# A nanobody against the helical face of YgiN

The nanobody covers a mostly helical surface on the quinol monooxygenase YgiN from Paenibacillus, where small and aromatic side chains lie among charged ones, bordered by loops and strand. All structures and effects here come from computation, with none measured by experiment.

Target sequence: MIIIHAELVIDSAHREAFLEKARATVEATLREEGNLGYKLYEDADRPNTFLFVEKWASKEAIDLHGKSEYFTSFFAAASGWLQAPFKPEIFVVQAPAQ

Starting nanobody: QVQLQESGGGLVQAGGSLRLSCAASGRTDNLLAMGWFRQAPGTEREFVAAIIRSSGKAYYADSVKGRFTISIDKAKNTVYLQMNSLKPEDTAVYYCAAHLLTSSYDFKTYWGQGTQVTVSS

Modelled complex:
């Protein structure tokens, strides 16, 4: 299982446009076969600092997601609103013990 | 590395038209999308338009819909912005952007130098 933490620090003037595109991206991503979870959080103490927490079955699933039109269009817009560099953290983990 | 060369900016009267172009050169193998942003003095950079290289699907900011048209020449990796019905509010430096996926989840955005568009009343 692969976990991704993707932080985005977004310009406050574009908060609502960002959220609209981000919600559409979450909805579409949850329907991807290799996706095991995809959720957007906001930092309680830092408005407009967002975190995607993503769970993927494989590297191949991640590659398909990154090339999708909905993610590409989302990132094309969001990249210009970033107030800090986009540097996602990627973790290869075993599935949780039951 | 990717280099972006913008052209087509200038001074125009309100109601007029301009056509911007931006050529991407260098390592463009993984180019997914190109687009335009703009920035007026004292403001944050604003999204204008983007186009997906593979499909040609275009996306626009609400402020420019119906007035601006983005297009791409895939063979030349060159994006164009046709700007019609220009308003003084469109006055800004226009920046070309190129969006690449260079490895698994390693997204890069390259920016041009910017081209000035000035719309006078």
């Amino acid at each position: 299982m692969i976990i991704i933490h993707a932080e985005l620090v977004i310009d406050s003037a574009h908060r609502e446009a960002f959220l609209e595109k981000a919600r559409a991206t979450v909805e579409a991503t949850l329907r991807e076969e290799g996706n095991l979870g995809y959720k957007l959080y906001e930092d309680a103490d830092r408005p407009n600092t967002f975190l995607f927490v993503e769970k993927w079955a494989s590297k191949e699933a991640i590659d398909l997601h990154g090339k999708s039109e909905y993610f590409t269009s989302f990132f094309a817009a969001a990249s210009g609103w970033l107030q800090a560099p986009f540097k996602p953290e990627i973790f290869v983990v075993q599935a949780p013990a039951q | 590395q990717v280099q972006l060369q913008e052209s087509g900016g200038g001074l125009v009267q309100a109601g007029g038209s301009l056509r911007l172009s931006c050529a991407a050169s260098g390592r463009t193998d993984n180019l997914l999308a190109m687009g335009w942003f703009r920035q007026a003095p004292g403001t944050e950079r604003e999204f204008v338009a983007a186009i997906i290289r593979s499909s040609g699907k275009a996306y626009y900011a609400d402020s420019v819909k119906g007035r601006f048209t983005i297009s791409i020449d895939k063979a030349k990796n060159t994006v164009y912005l046709q700007m019609n019905s220009l308003k003084p509010e469109d006055t800004a430096v226009y920046y070309c952007a190129a969006h690449l996926l260079t490895s698994s989840y390693d997204f890069k955005t390259y920016w041009g130098q910017g081209t000035q568009v000035t719309v006078s009343s």

Numbering is sequential along each chain, without an antibody scheme. Mutations are always the binder's, and each set is made on the working design, the best so far.

## Design 1

If I52N, Y105N and F107Y are engineered in, the target is predicted to find the nanobody a far looser partner. No reliable pose emerges. In the starting binder, CDR2's I52 rests on target T72 and S73. CDR3's Y105 lies against target I4, I62, H65, P88 and I90 and hydrogen-bonds to E54, while its neighbor F107 covers target G66, F71 and F75. Making these largely nonpolar contacts more polar plausibly costs packing.

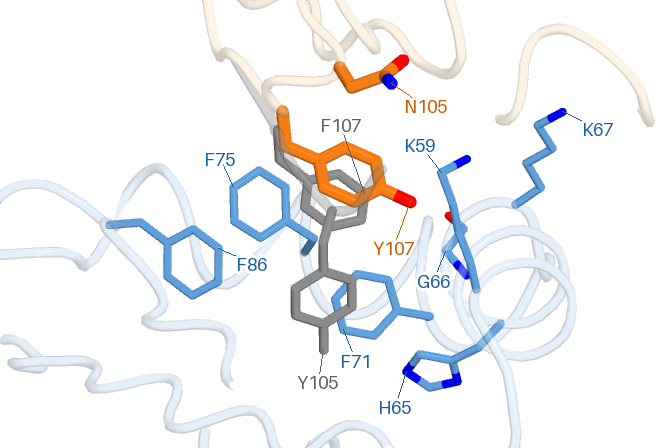
F107Y and Y105N overlaid on the earlier pose near target H65, F71 and F75, with old side chains gray, new ones orange and target residues blue. Here and below, any dashes link polar atoms that lie close in one sampled model; a bond that most other predictions lack is treated as absent in the text.

## Design 2

Provided I52L, Y105R and F107Y are present, the binder's modelled hold loosens greatly. Its placement is again uncertain. Arginine might reach target E54, but would bring charge among the isoleucines that the binder's tyrosine touches.

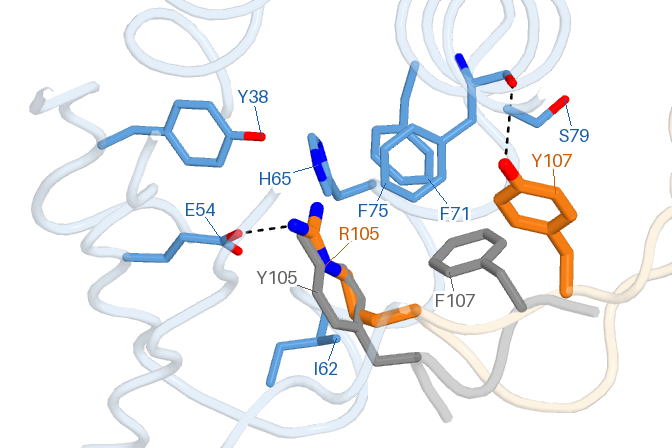
Y105R and F107Y with target E54, I62, F71 and F75.

## Design 3

For L32K, A33L, S104A and Y105F, predicted binding is much weaker than the working design's. Binder L32 and A33, in CDR1, only graze target T72. The other mutations remove hydroxyls where S104 bonds to target D63 and Y105 to target E54. Without a credible pose, I cannot apportion the loss.

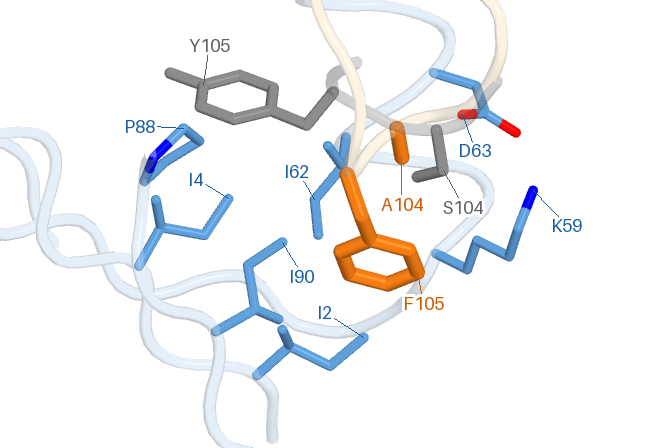
Y105F and S104A with target I4, I62, D63 and P88.

## Design 4

Per the model, L32F with F107D probably impairs recognition severely. The complex is too uncertain to read. I suspect the aspartate, which offers a carboxylate where the binder's ring lay against target F71 and F75.

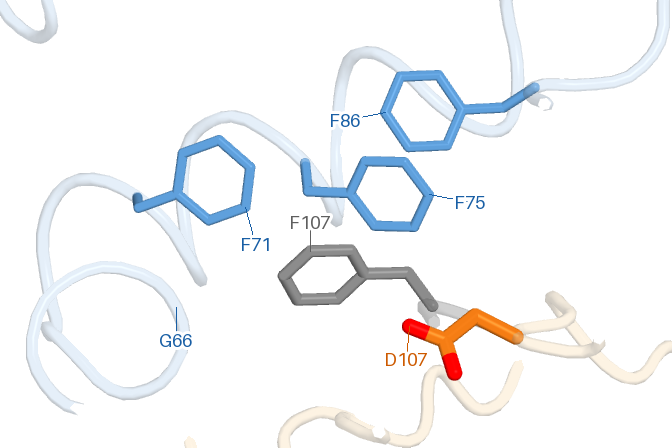
F107D overlaid on the earlier pose, with target G66, F71 and F75.

## Design 5

With L101Y and T102N engineered into CDR3, the target should find a far tighter partner, by prediction. Binder Y101 keeps leucine's packing on target G66 and K67, and also packs on and hydrogen-bonds to D63. A flat ring suits the opening that glycine leaves on a helix. Nearby, the binder's S104 backbone bonds to target D63, and Y105 to target H65. Position 102 makes no lasting contact before or after, so tyrosine is the likelier cause, though it is not isolated. Both mutations enter the working design.

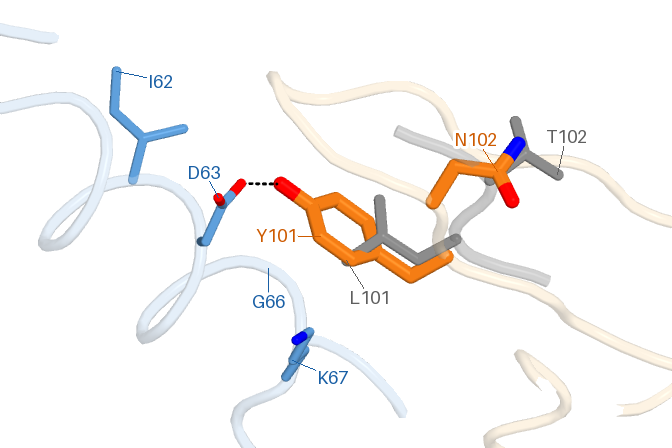
L101Y and T102N with target D63, G66 and K67.

## Design 6

Provided S103E, S104A and T109K are present, the computed hold loosens sharply. No dependable pose remains. Binder S103 skims target K59 and D63, so glutamate could meet either charge, and T109 only brushes target F75 and S79. Alanine could in principle keep the backbone bond at 104, so the old contacts leave this result unexplained.

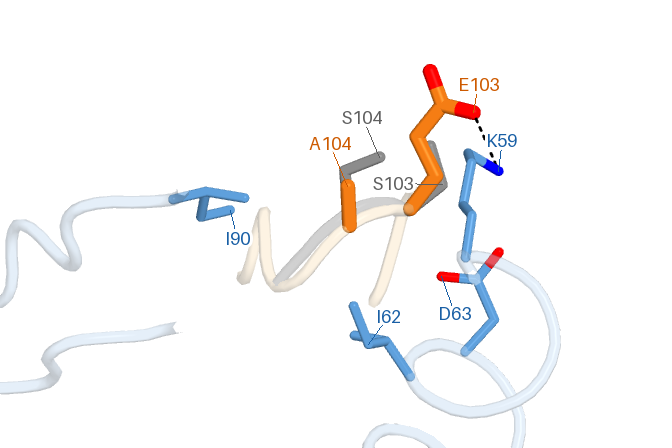
S104A and S103E with target K59, I62 and D63.

## Design 7

With S55M, K57E, Y101E and F107L, modelled binding falls far below the working design's. The binder cannot be placed with confidence. Its S55 and K57 had contacted target E69, and Y101 target D63, so both new glutamates would probably face acids. Leucine also removes the ring that lay on target F71, F75 and F86.

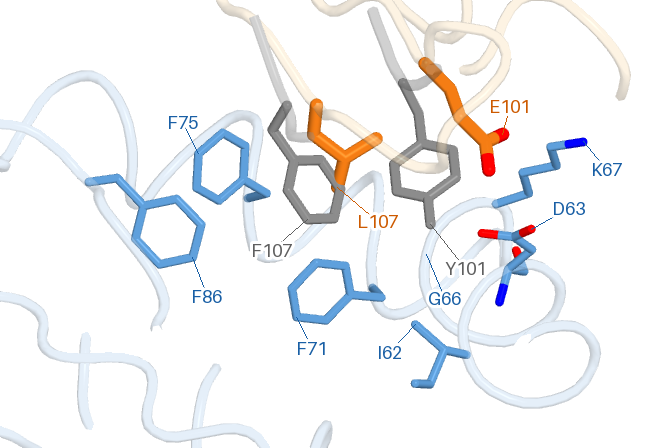
F107L and Y101E overlaid on the earlier pose, with target D63, F71 and F75.

## Design 8

The model suggests that A50T, I52T, Y101F and Y105E greatly impair recognition. It settles on no pose. Binder A50 hardly reaches target A76, but I52 packs on target E69 and T72. Phenylalanine cannot hydrogen-bond to target D63, and glutamate at 105 would trade a well-packed ring for likely repulsion from target E54.

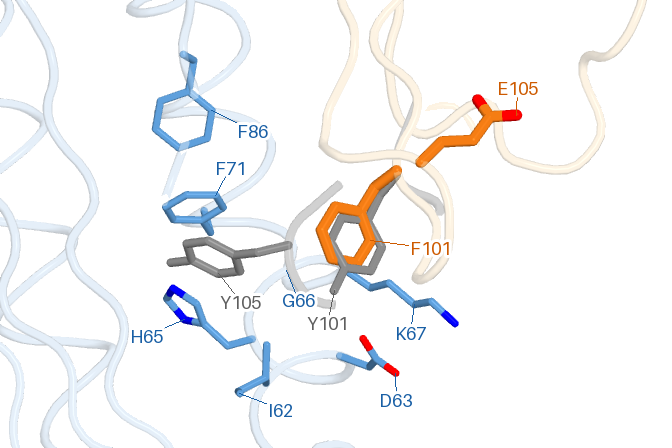
Y105E and Y101F overlaid on the earlier pose, with target I62, D63 and H65.

## Design 9

If I52V and S104T are introduced, the predicted partnership is looser. The shorter valine keeps target E69 but loses T72. Binder T104 retains the backbone bond to target D63 and adds packing on K59. The lost packing may matter more in this pose.

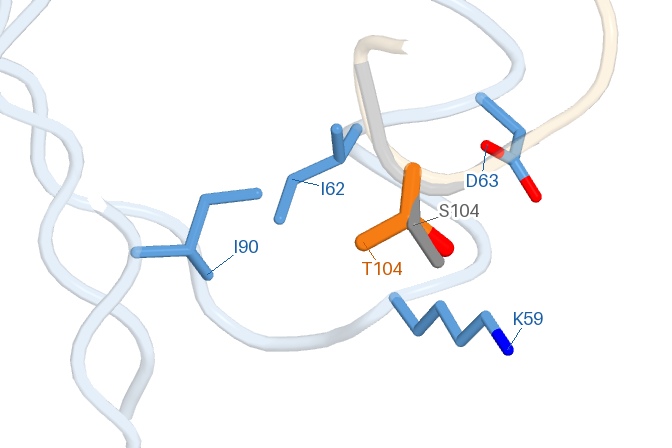
S104T with target K59, I62 and D63.

## Design 10

Provided L32M, I52V, S104T and K108W are present, the hold is expected to tighten. The pose shifts. Binder W108 hydrogen-bonds to target S79, where lysine had no stable contact, and M32 keeps target K67 while releasing T72. Binder V52 now sits on target T72 and S73, and T104 leaves target D63 to graze P88.

In the framework, F47 gains target S79 and G80, F37 loses target A77 and G80, and E44 escapes the like charge of target D11. Since I52V and S104T alone lost ground, L32M, K108W or both must make the difference. All four are carried forward.

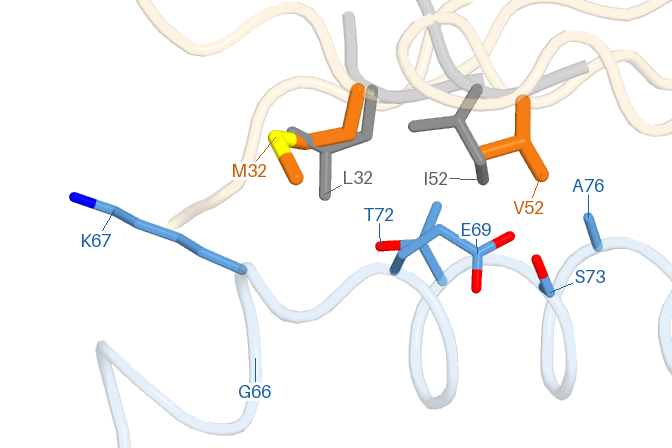
I52V and L32M with target K67, T72 and S73.

## Design 11

For Y59F, Y101F, T104V and F107S, the binding prediction is much weaker, with no trustworthy pose. The first three mutations remove hydroxyls: binder Y59 lay on target S73, A76 and A77, Y101 bonded to target D63, and T104 was peripheral. Serine at 107 seems the harshest change, being too small to cover target T72, F75 and A76.

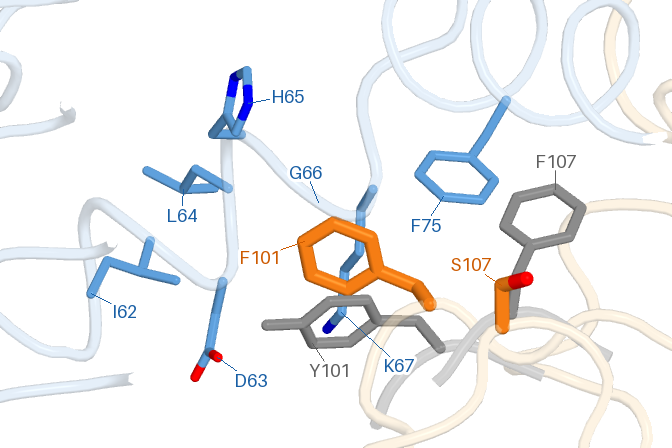
Y101F and F107S overlaid on the earlier pose, with target D63, G66 and F75.

## Design 12

Per the model, M32L, Y101L and F107Y probably impair recognition. Binder L32 still touches target K67, and L101 keeps its packing but cannot hydrogen-bond to target D63. Binder Y107 stays on target F75 and bonds to the T72 backbone, but gives up packing on T72 and A76. In CDR2, S54 gains a hydrogen bond to target E69 as K57 loses its salt bridge there. The new bonds apparently do not repay the lost contacts.

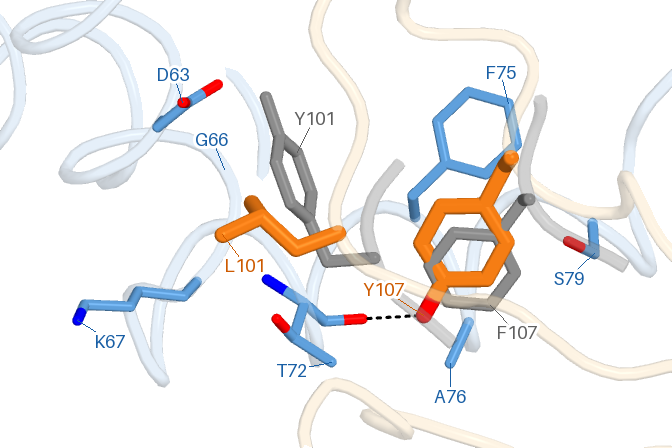
Y101L and F107Y with target D63, T72 and F75.

## Design 13

Engineering in K57Y, Y59V and Y105K gives a far looser predicted partner. Binder Y57 exchanges the salt bridge to target E69 for a hydrogen bond to K21 and packing on S73, which the smaller V59 no longer reaches. Binder K105 keeps only target P88, losing I4, I62 and F71. A slim, charged chain seems a poor substitute for a ring there.

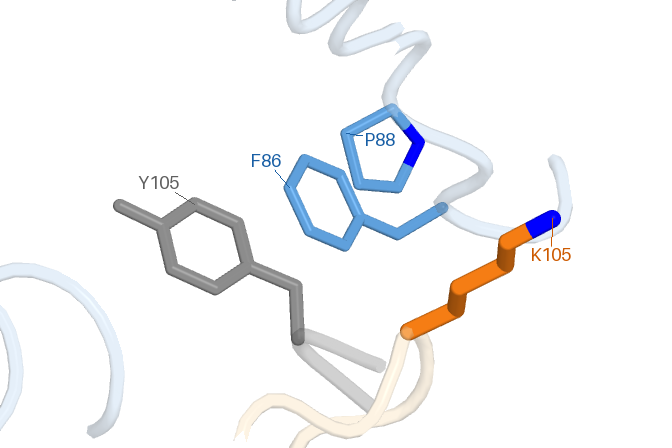
Y105K with target F86 and P88, the old binder laid onto the new pose.

## Design 14

Provided M32Y, V52T and S55D are present, the modelled hold loosens considerably. Binder Y32 still packs on target K67, but T52, though valine's size, only skims target T72 and S73. Binder D55 replaces a hydrogen bond to target E69 with a close like charge, and K57's salt bridge goes too. Repulsion and poorer packing probably outweigh new contacts from binder H99 to the target's G66 backbone and from F107 to target F71.

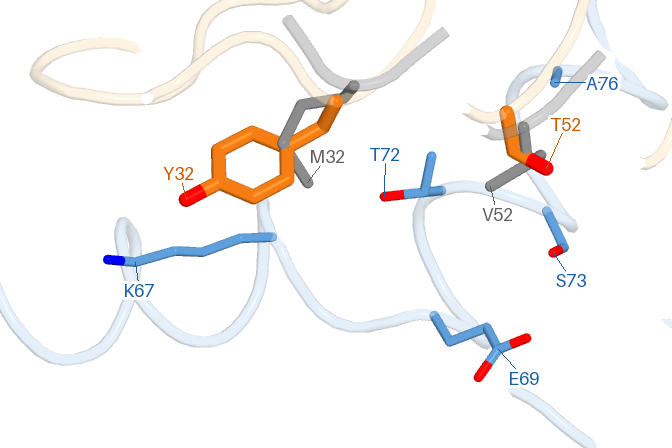
V52T and M32Y with target K67, T72 and S73.

## Design 15

With N30G, S54N and T109A, computed binding improves on the working design. Binder G30 loses a glancing contact with target K67, N54 grazes target E69 as serine did, and position 109 stays clear. Binder F107 gains target F71, yet the K57 salt bridge, S55's packing on target E69 and Y101's hydrogen bond to target D63 all disappear. The contacts do not readily explain the gain. All three mutations are kept.

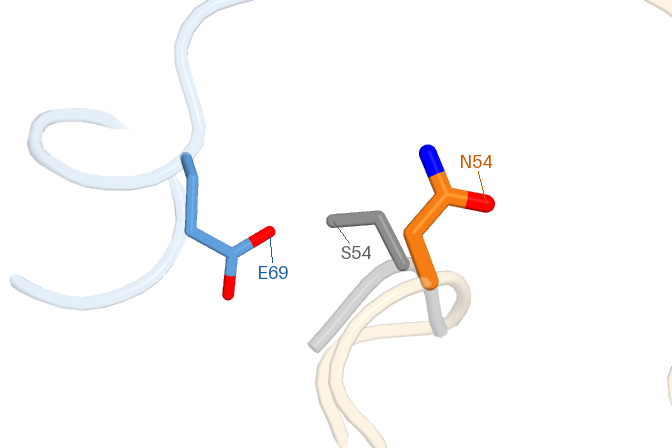
S54N beside target E69.

## Design 16

By the model, M32L with V52A probably impairs recognition badly. Leucine keeps target K67, but alanine scarcely reaches target T72 and S73, and binder Y101 lifts off target G66. Alanine looks too small here, though M32L may share the blame.

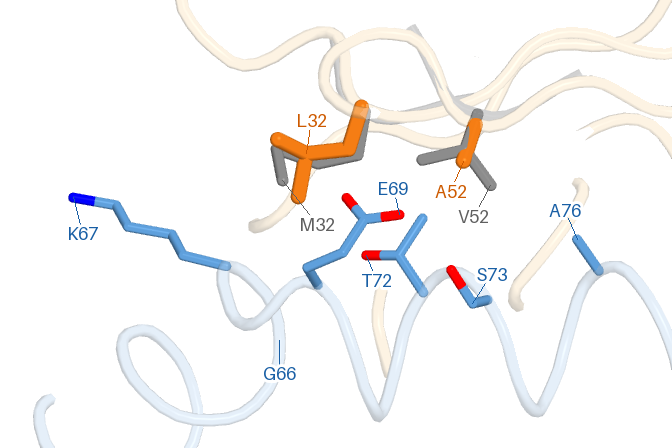
V52A and M32L with target K67, T72 and S73.

## What this target wants

Design 15 is the best overall, with a confidently modelled interface and predicted binding far better than the start's.

Final sequence: QVQLQESGGGLVQAGGSLRLSCAASGRTDGLMAMGWFRQAPGTEREFVAAIVRNSGKAYYADSVKGRFTISIDKAKNTVYLQMNSLKPEDTAVYYCAAHLYNSTYDFWAYWGQGTQVTVSS

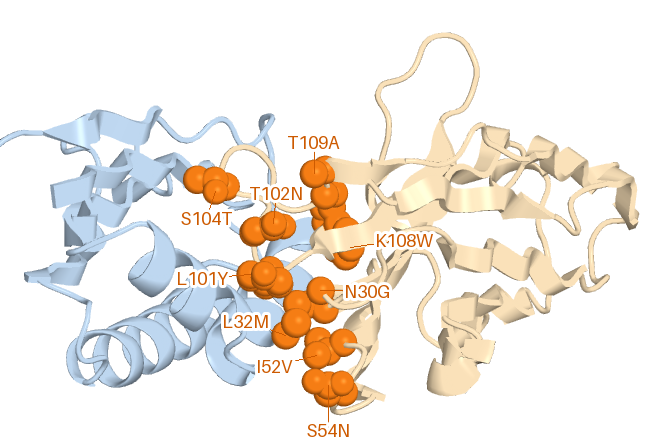
The whole final complex, target pale blue and binder pale orange, with side chains that differ from the start as orange spheres.

The predictions favor an aromatic CDR3. Binder Y101 covers target D63, G66 and K67, Y105 ends up on target I90, F107 lies on target F71, T72 and F75, and W108 hydrogen-bonds to target S79. Every design that replaces Y105 or F107 fares worse, although always alongside other mutations.

Around that loop, they favor methionine at binder 32 against target K67, a branched nonpolar residue at 52 on target T72 and S73, and a neutral donor such as S55 for target E69. Binder F47 covers target S79 and G80, Y59 covers target A76 and A77, and D62 hydrogen-bonds to target H14. The K57 salt bridge and the Y101 hydrogen bond both appear dispensable.

The predictions argue against acids facing target D63 or E69, charged or small residues in place of the CDR3 rings, and polar or very short side chains at binder 52.